Sequence variants of a minibinder against a response regulator receiver domain

The target is a response regulator receiver domain-containing protein from Bradyrhizobium.

Target sequence: MSAAIRVLVVDDEALICSFIEDALCDGGFEACSVHSGEVALSTFRDGREGCRALLTDVNLGSGISGWELARQIREITPGFPVIYMTSASAPDWKSQSVDGSVLIEKPFTPAQLAAAVSQLLDTGLSPG

Starting binder sequence: PSFAEQAAAVRRFIRRKRRLIREGKEEIAKGKREIRREGNGETKRRMERRLATFMVIFAAFVRFFKENLPASLRRERELLEMARRQ

Computed backbone of the complex, before any changes:
């Protein structure tokens, strides 16, 4: 059995993070949850968690947005897998998203979430 | 891991889901109280939209857990039986 892939989960609502963690665990992943873009960035730079993907809400309350967080993570690690979560249509998707990322609208089911992560990581053949 | 360790993991999984459902219900009740104390205006409407989105996500997670619970309970029982035969 392979070691579970760890996902960095970012949402300013702690209980939403807990629900997402449960969904990811059900799908065979592990999760590290944080509640702001700034903490997410410092957690990523630390590297101790060993996260292989970012799953971030677009609207993180105060501080940097999920759009900005993903861009900064991609400056550090080009091609890092990114999934955005949003509670509304994202007309800014084309201009704000990083290349090869995925958008999931809220509300989503646990199965939809796990499938999106699996698909993103399985299609990770990037021009190298 | 041993069968006993696997059974314990399934039990922790079930307990965590039940705790999260309980906490989600409490969060909804808390959110409703906060909205009632807020005067009419933009802030109250934002709080209402945020709570509504949370409730829909919560309902999806509760439904998913309830649909999967029987299989999880059966798995726990099977693992415990295997451990007892060791």
């Amino acid at each position: 059995m392979s070691a579970a892939i760890r996902v960095l989960v970012v949402d300013d609502e702690a209980l939403i993070c807990s629900f997402i963690e449960d969904a990811l665990c059900d799908g065979g992943f592990e999760a590290c949850s944080v509640h702001s873009g700034e903490v997410a960035l410092s957690t990523f730079r630390d590297g101790r968690e060993g996260c292989r993907a970012l799953l971030t809400d677009v609207n993180l309350g105060s501080g940097i947005s999920g759009w900005e967080l993903a861009r900064q993570i991609r400056e550090i690690t080009p091609g890092f897998p990114v999934i955005y979560m949003t509670s509304a249509s994202a007309p800014d998707w084309k201009s704000q998203s990083v290349d090869g990322s995925v958008l999931i609208e809220k509300p989503f089911t646990p199965a939809q979430l796990a499938a999106a992560v699996s698909q993103l990581l399985d299609t990770g053949l990037s021009p190298g | 891991p041993s069968f006993a360790e696997q059974a314990a993991a399934v039990r922790r999984f079930i307990r965590r889901k039940r705790r999260l459902i309980r906490e989600g219900k409490e969060e909804i009740a808390k959110g409703k109280r906060e909205i009632r104390r807020e005067g009419n205006g933009e802030t109250k409407r934002r709080m209402e939209r945020r709570l509504a989105t949370f409730m829909v996500i919560f309902a999806a997670f509760v439904r998913f857990f309830k649909e999967n619970l029987p299989a999880s309970l059966r798995r726990e029982r099977e693992l415990l039986e295997m451990a007892r035969r060791q």

All structures and effects on binding described here are computed predictions, not measurements.

1. The binder mutations E23L/A60N are predicted to strengthen binding greatly. On helix 1, L23 keeps the glutamate's contact with target L15 but offers it a nonpolar partner. On helix 2, A60 only grazes target F108 and P110, whereas N60 hydrogen-bonds to the F108 backbone and rests against T109. Binder I57 and F61 also gain contact with F108. Either mutation could account for the gain, and both enter the reference, the best design so far, from which each new variant is made and against which it is judged.

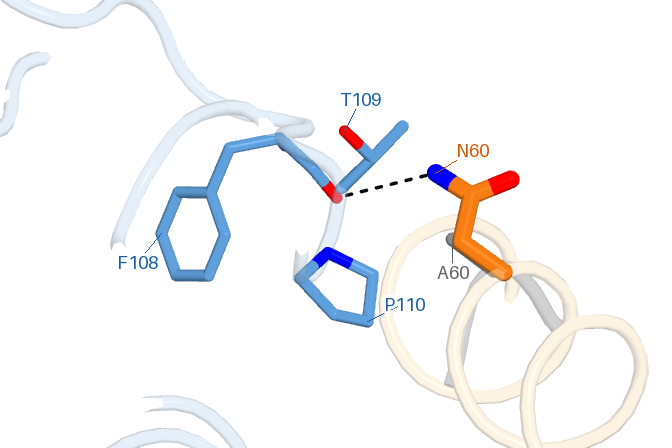
A60N beside target F108, T109 and P110, with the old side chain gray, the new one orange and target residues blue. These views use one predicted model apiece and draw its polar contacts as dashes; the text counts only contacts that most of the models share.

2. For R16K/K17N, the predicted effect is strongly negative. In the reference, binder R16 forms a salt bridge with target D22, and K17 bridges to D22 and D26. The variant cannot be placed reliably on the target, so its contacts are unknown. Removing a positive charge beside these aspartates is a plausible cause.

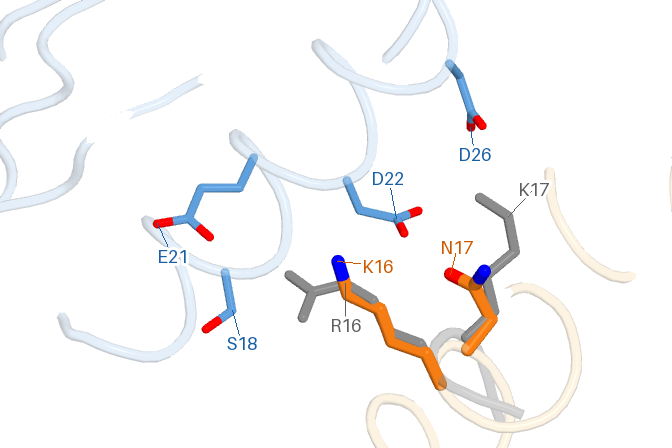
R16K/K17N laid onto the reference pose, near target E21, D22 and D26.

3. With I57F/F64D, predicted binding is greatly reduced. F57 retains the isoleucine's contacts with target I16, K106, P107 and F108 and adds F19, but binder N60 loses its hydrogen bond, perhaps because the ring is too bulky. D64 trades contact with target P110 for a negative charge near D22 and D26. Either change could be costly.

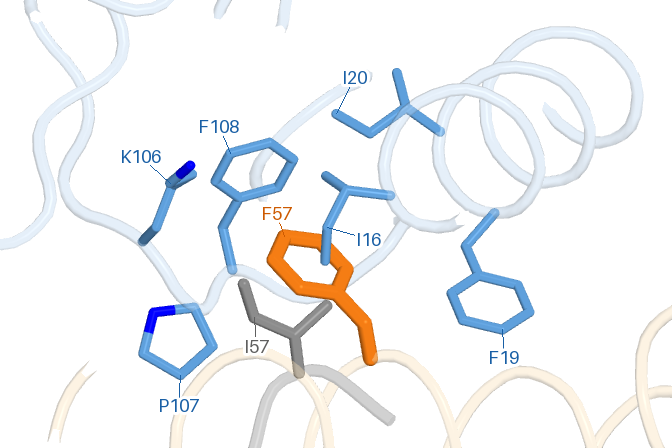
I57F among target I16, F19, K106, P107 and F108.

4. R50E/F61Y leaves predicted binding essentially unchanged. Reversing the charge at binder position 50 removes salt bridges to target D12 and E13. Y61 stays against target F19 and gains a hydrogen bond to D22, while leaving A23, F108 and P110. The effects may cancel or may both be small, and neither mutation is kept.

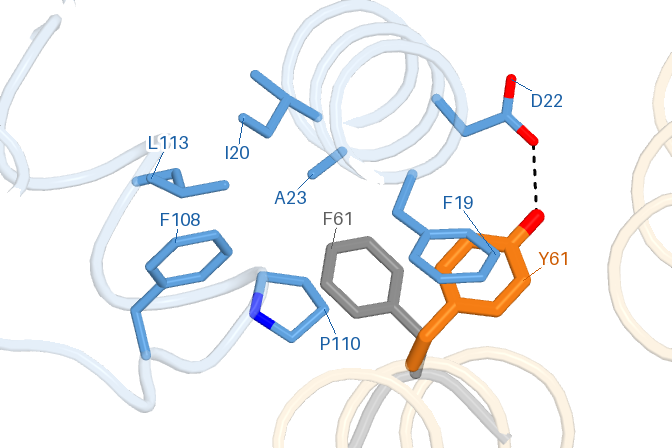
F61Y with target F19, D22, A23, F108 and P110.

5. L23V/I57F is predicted to weaken binding sharply. The shorter V23 hardly reaches target L15, and F57 lacks the isoleucine's contact with target K106. Binder N60 again loses its hydrogen bond. Since both I57F variants share this loss, a large ring here probably disturbs the fit against the target loop.

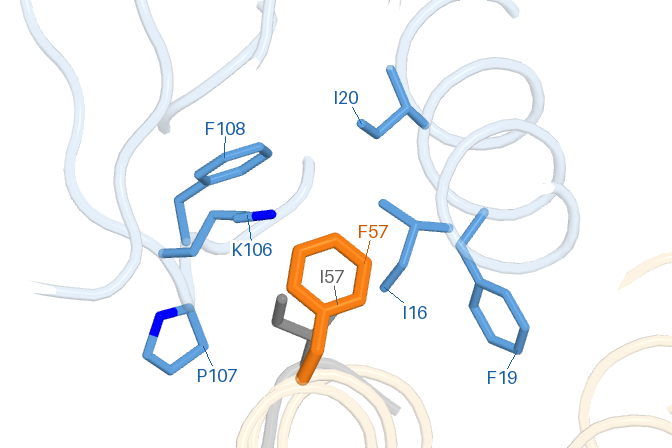
I57F beside target I16, F19 and loop residues K106 to F108.

6. The predicted effect of V56F/N60Q is large and negative. F56 touches target P107 just as valine does. Q60 retains an amide but loses the hydrogen bond to target F108 and only skims the loop. Hydrogen bonds depend on distance and direction, so glutamine's extra methylene may put the amide out of position.

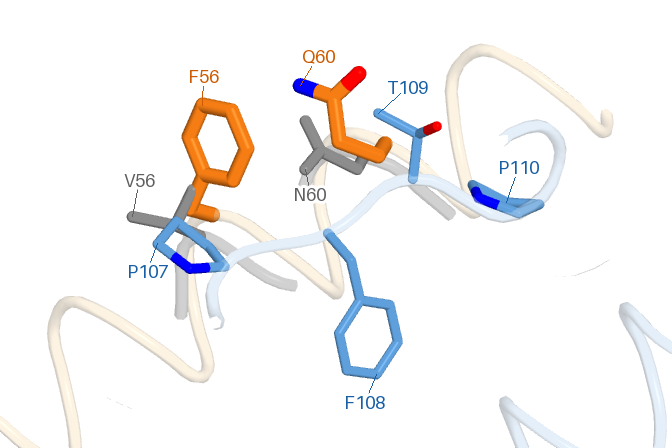
V56F/N60Q along target P107, F108, T109 and P110.

7. K17F/I57T greatly reduces predicted binding. The reference uses K17 to pair with target D22 and D26, and I57 to fill the space between target I16 and the loop. Phenylalanine cannot form salt bridges, and threonine is smaller and more polar than isoleucine. Both losses may matter, but the modelled complex is too uncertain to show new contacts.

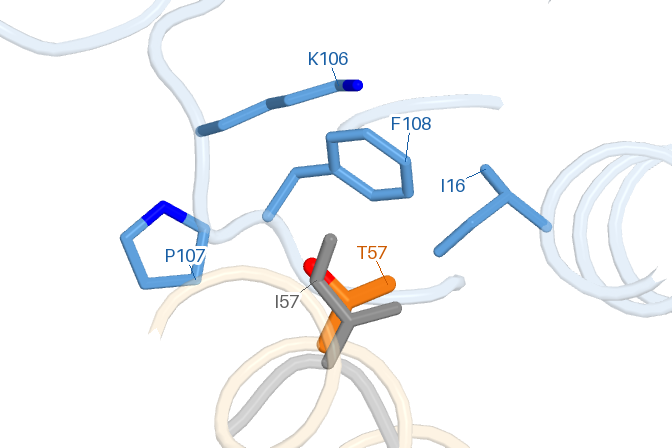
I57T superimposed on the reference pose, with target I16, K106, P107 and F108.

8. For K17W/E27F, predicted binding is much weaker. W17 lies against target F19 and D22 without the lysine's salt bridges. F27 keeps the contact with target L15 and reaches E13, while binder R50 loses its bridge to E13. The added aromatic surface seems a poor substitute for charge pairing at these acidic sites.

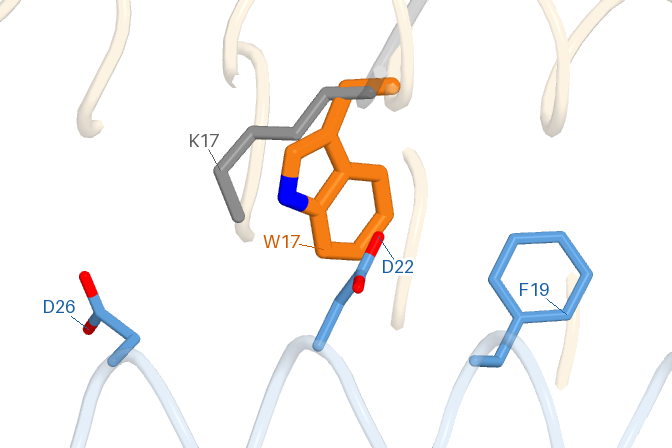
K17W near target F19, D22 and D26.

9. G31R/F64D improves predicted binding. Binder G31 has no stable target contact, whereas the long R31 side chain forms a salt bridge with target E13. D64 touches target P110, as F64 does, but sits near the like-charged D26. The new bridge is the likelier source of the gain, although it is not tested alone. This variant becomes the reference.

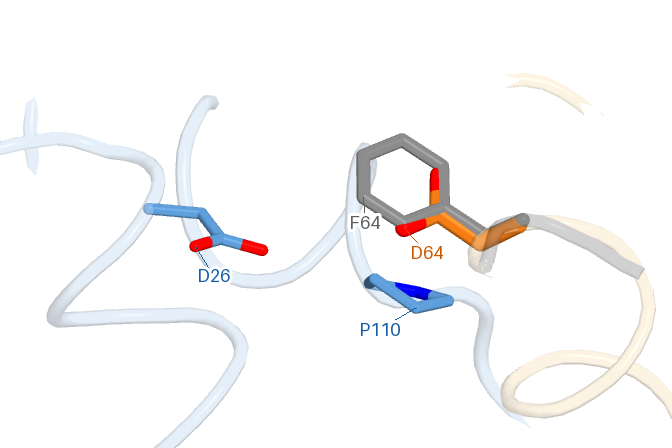
F64D beside target D26 and P110.

10. N60D/D64F has a strongly negative predicted effect. D60 touches target P107 but gives up the hydrogen bond to F108 and the contact with T109. Unlike asparagine, charged aspartate has no side-chain hydrogen to donate to a backbone carbonyl, which may explain the loss. F64 removes the charge near target D26 and contacts T109 and P110, yet does not rescue the variant.

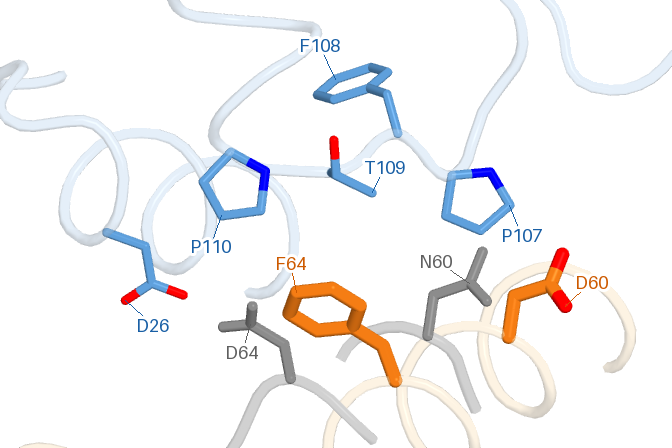
N60D/D64F with target D26 and P107 to P110.

11. With R46E/R49K, predicted binding is about the same. Neither helix 2 position makes a lasting contact with the target before or after mutation, which probably explains why even a charge reversal is tolerated. The reference stays as it is.

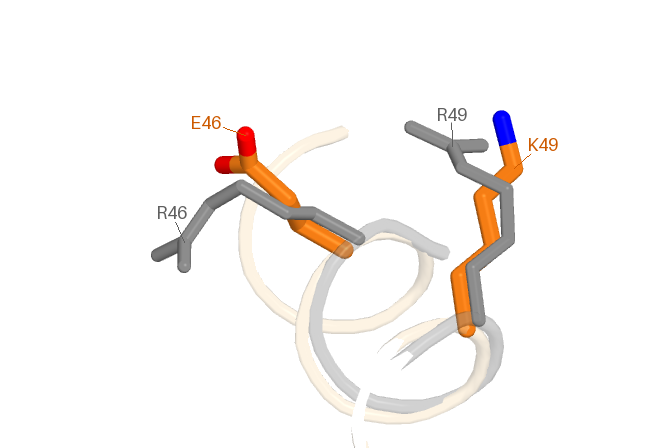
R46E/R49K, with no target residue near enough to draw.

12. F13S/V56G is predicted to strengthen binding. Binder F13 has no steady partner in the reference, and S13 only brushes target D26. G56 gives up most of the valine's contact with target P107. Meanwhile, binder I57 regains target I16 and binder N60 settles against target F108. Less bulk may let helix 2 sit better, though the contacts at the mutated positions do not explain the gain. Both mutations join the reference.

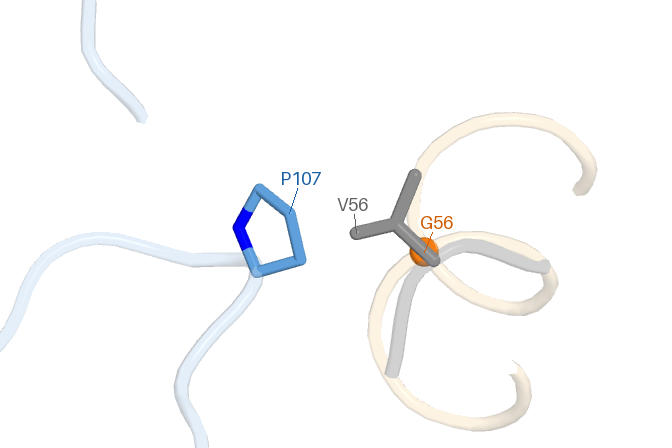
V56G next to target P107.

13. The predicted effect of D64S/A71G is neutral. S64 keeps the contact with target P110 and removes the negative charge near D26, while binder position 71 stays out of the interface. Any repulsion from D64 therefore appears to cost little. The variant is not carried forward.

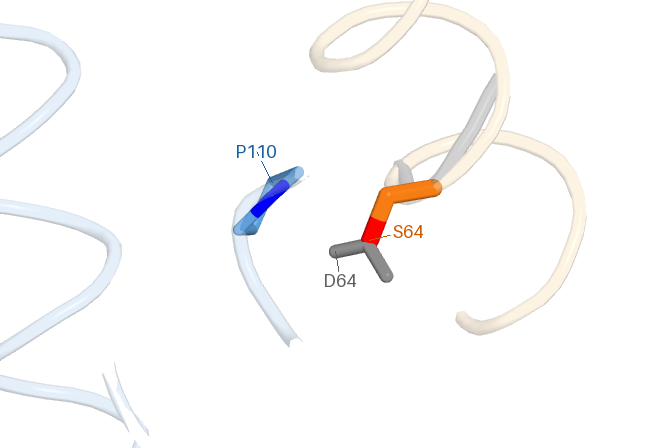
D64S next to target P110.

14. R16V/D64G makes little difference to predicted binding. V16 loses the arginine's salt bridges to target E21 and D22, and G64 loses contact with target P110. These interactions may contribute little, as is common for exposed ones, or relief of the repulsion near target D26 may offset their loss. The reference is retained.

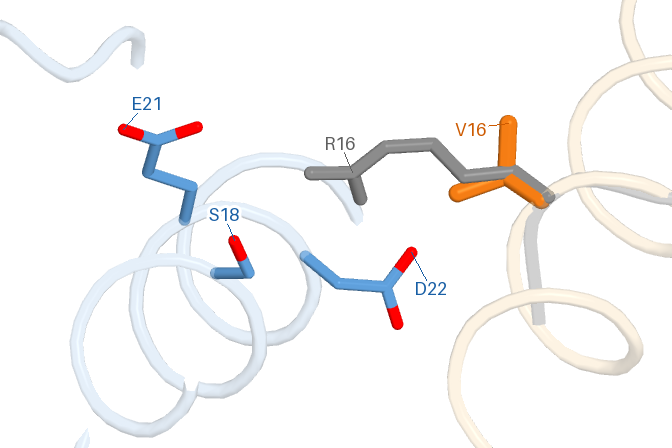
R16V near target S18, E21 and D22.

15. R16L/F61R is predicted to weaken binding. L16 loses the bridges to target E21 and D22. R61 forms new ones with target D22 and D26 and touches P110, but abandons the phenylalanine's contact with target F19. Because the preceding variant tolerates losing R16, the missing aromatic contact is the more likely cause.

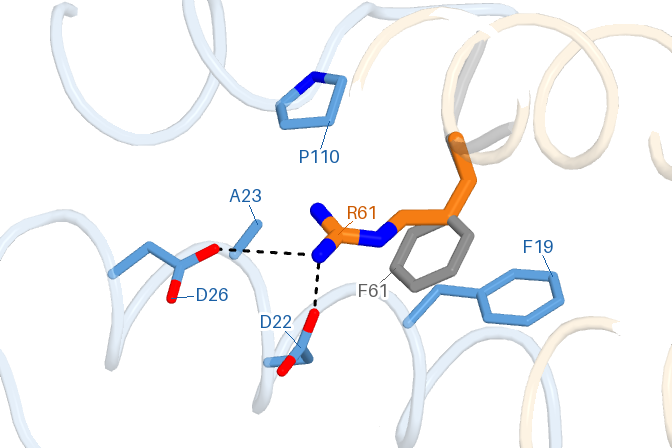
F61R among target F19, D22, D26 and P110.

16. With K17L/L23D, predicted binding is reduced. L17 still touches target D22 but cannot form the salt bridges to D22 and D26. D23 remains against target L15, now presenting a carboxylate to a nonpolar side chain. Both positions stay in contact, which suggests that the chemistry of each pairing matters beyond mere proximity.

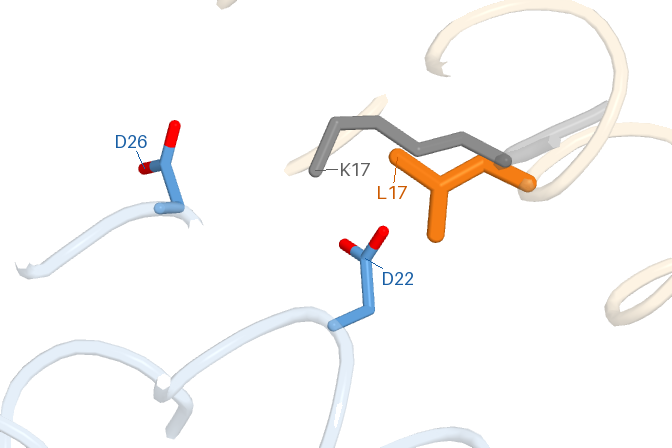
K17L beside target D22 and D26.

17. For L23V/G24L, the predicted effect is strongly negative. V23 again nearly loses target L15. L24 makes contact with L15, where glycine only grazes L15 and F19, but binder L20 comes away from target F19. The added side chain may crowd the interface, although the shortening at position 23 could also be responsible.

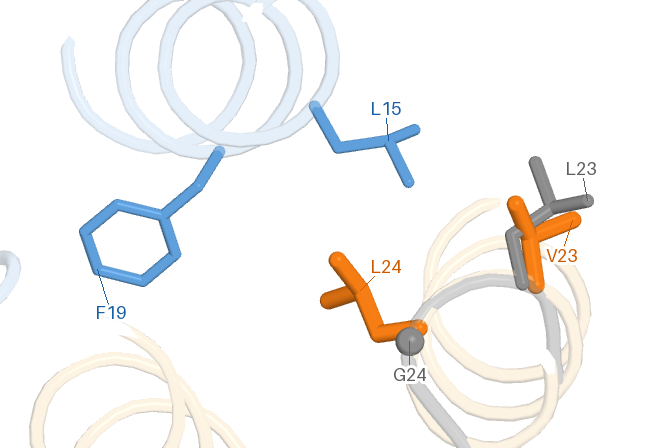
L23V/G24L with target L15 and F19.

18. E27D/D64E leaves predicted binding about level. Both mutations preserve charge while changing length. D27 still touches target L15, and E64 still touches target P110, with its charge no longer close to D26. Neither length appears critical, and the reference stands.

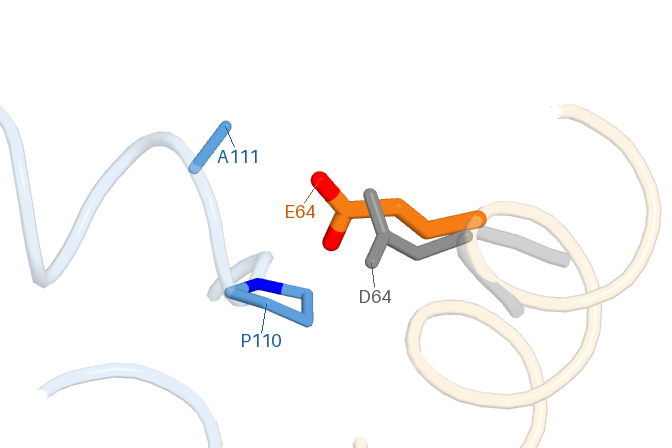
D64E beside target P110 and A111.

The best design overall is variant 12, which carries F13S/E23L/G31R/V56G/A60N/F64D. Its interface is modelled with confidence, and its predicted binding is far stronger than that of the start.

Final binder sequence: PSFAEQAAAVRRSIRRKRRLIRLGKEEIAKRKREIRREGNGETKRRMERRLATFMGIFANFVRDFKENLPASLRRERELLEMARRQ

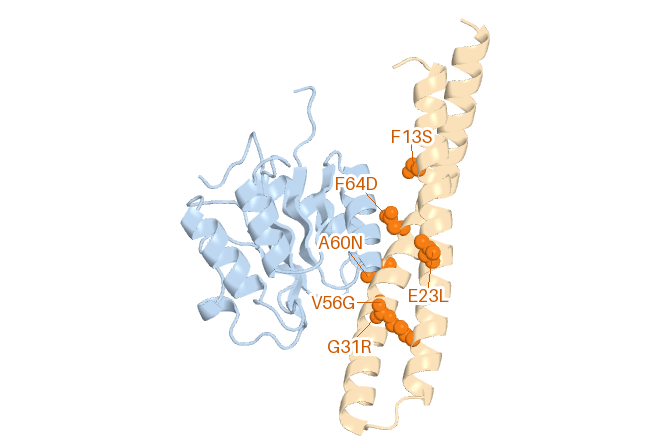
The final complex, with the target pale blue, the binder pale orange and side chains that differ from the start as orange spheres.

The predictions favor a binder that covers the target's nonpolar L15, I16 and F19 with hydrophobic side chains, here L20, L23, F54, I57, F58 and F61. Of those varied, position 23 does best with leucine, 57 with isoleucine and 61 with an aromatic ring, either phenylalanine or tyrosine. Against the target loop, they favor asparagine at binder position 60, which hydrogen-bonds to the F108 backbone, and they accommodate glycine at 56.

Around this core, the predictions favor positive charges facing the target's acids, especially binder K17 opposite D22 and D26, and probably binder R31 opposite E13. Binder R16 and R50 also form salt bridges but appear more replaceable, and position 64 accepts small or acidic residues.

The binder changes to avoid are loss of the charge at 17, a shorter or acidic side chain at 23, phenylalanine or threonine at 57, glutamine or aspartate at 60, arginine at 61 and possibly bulk at 24. Since every variant changes two residues together, each of these preferences is an inference about predicted binding.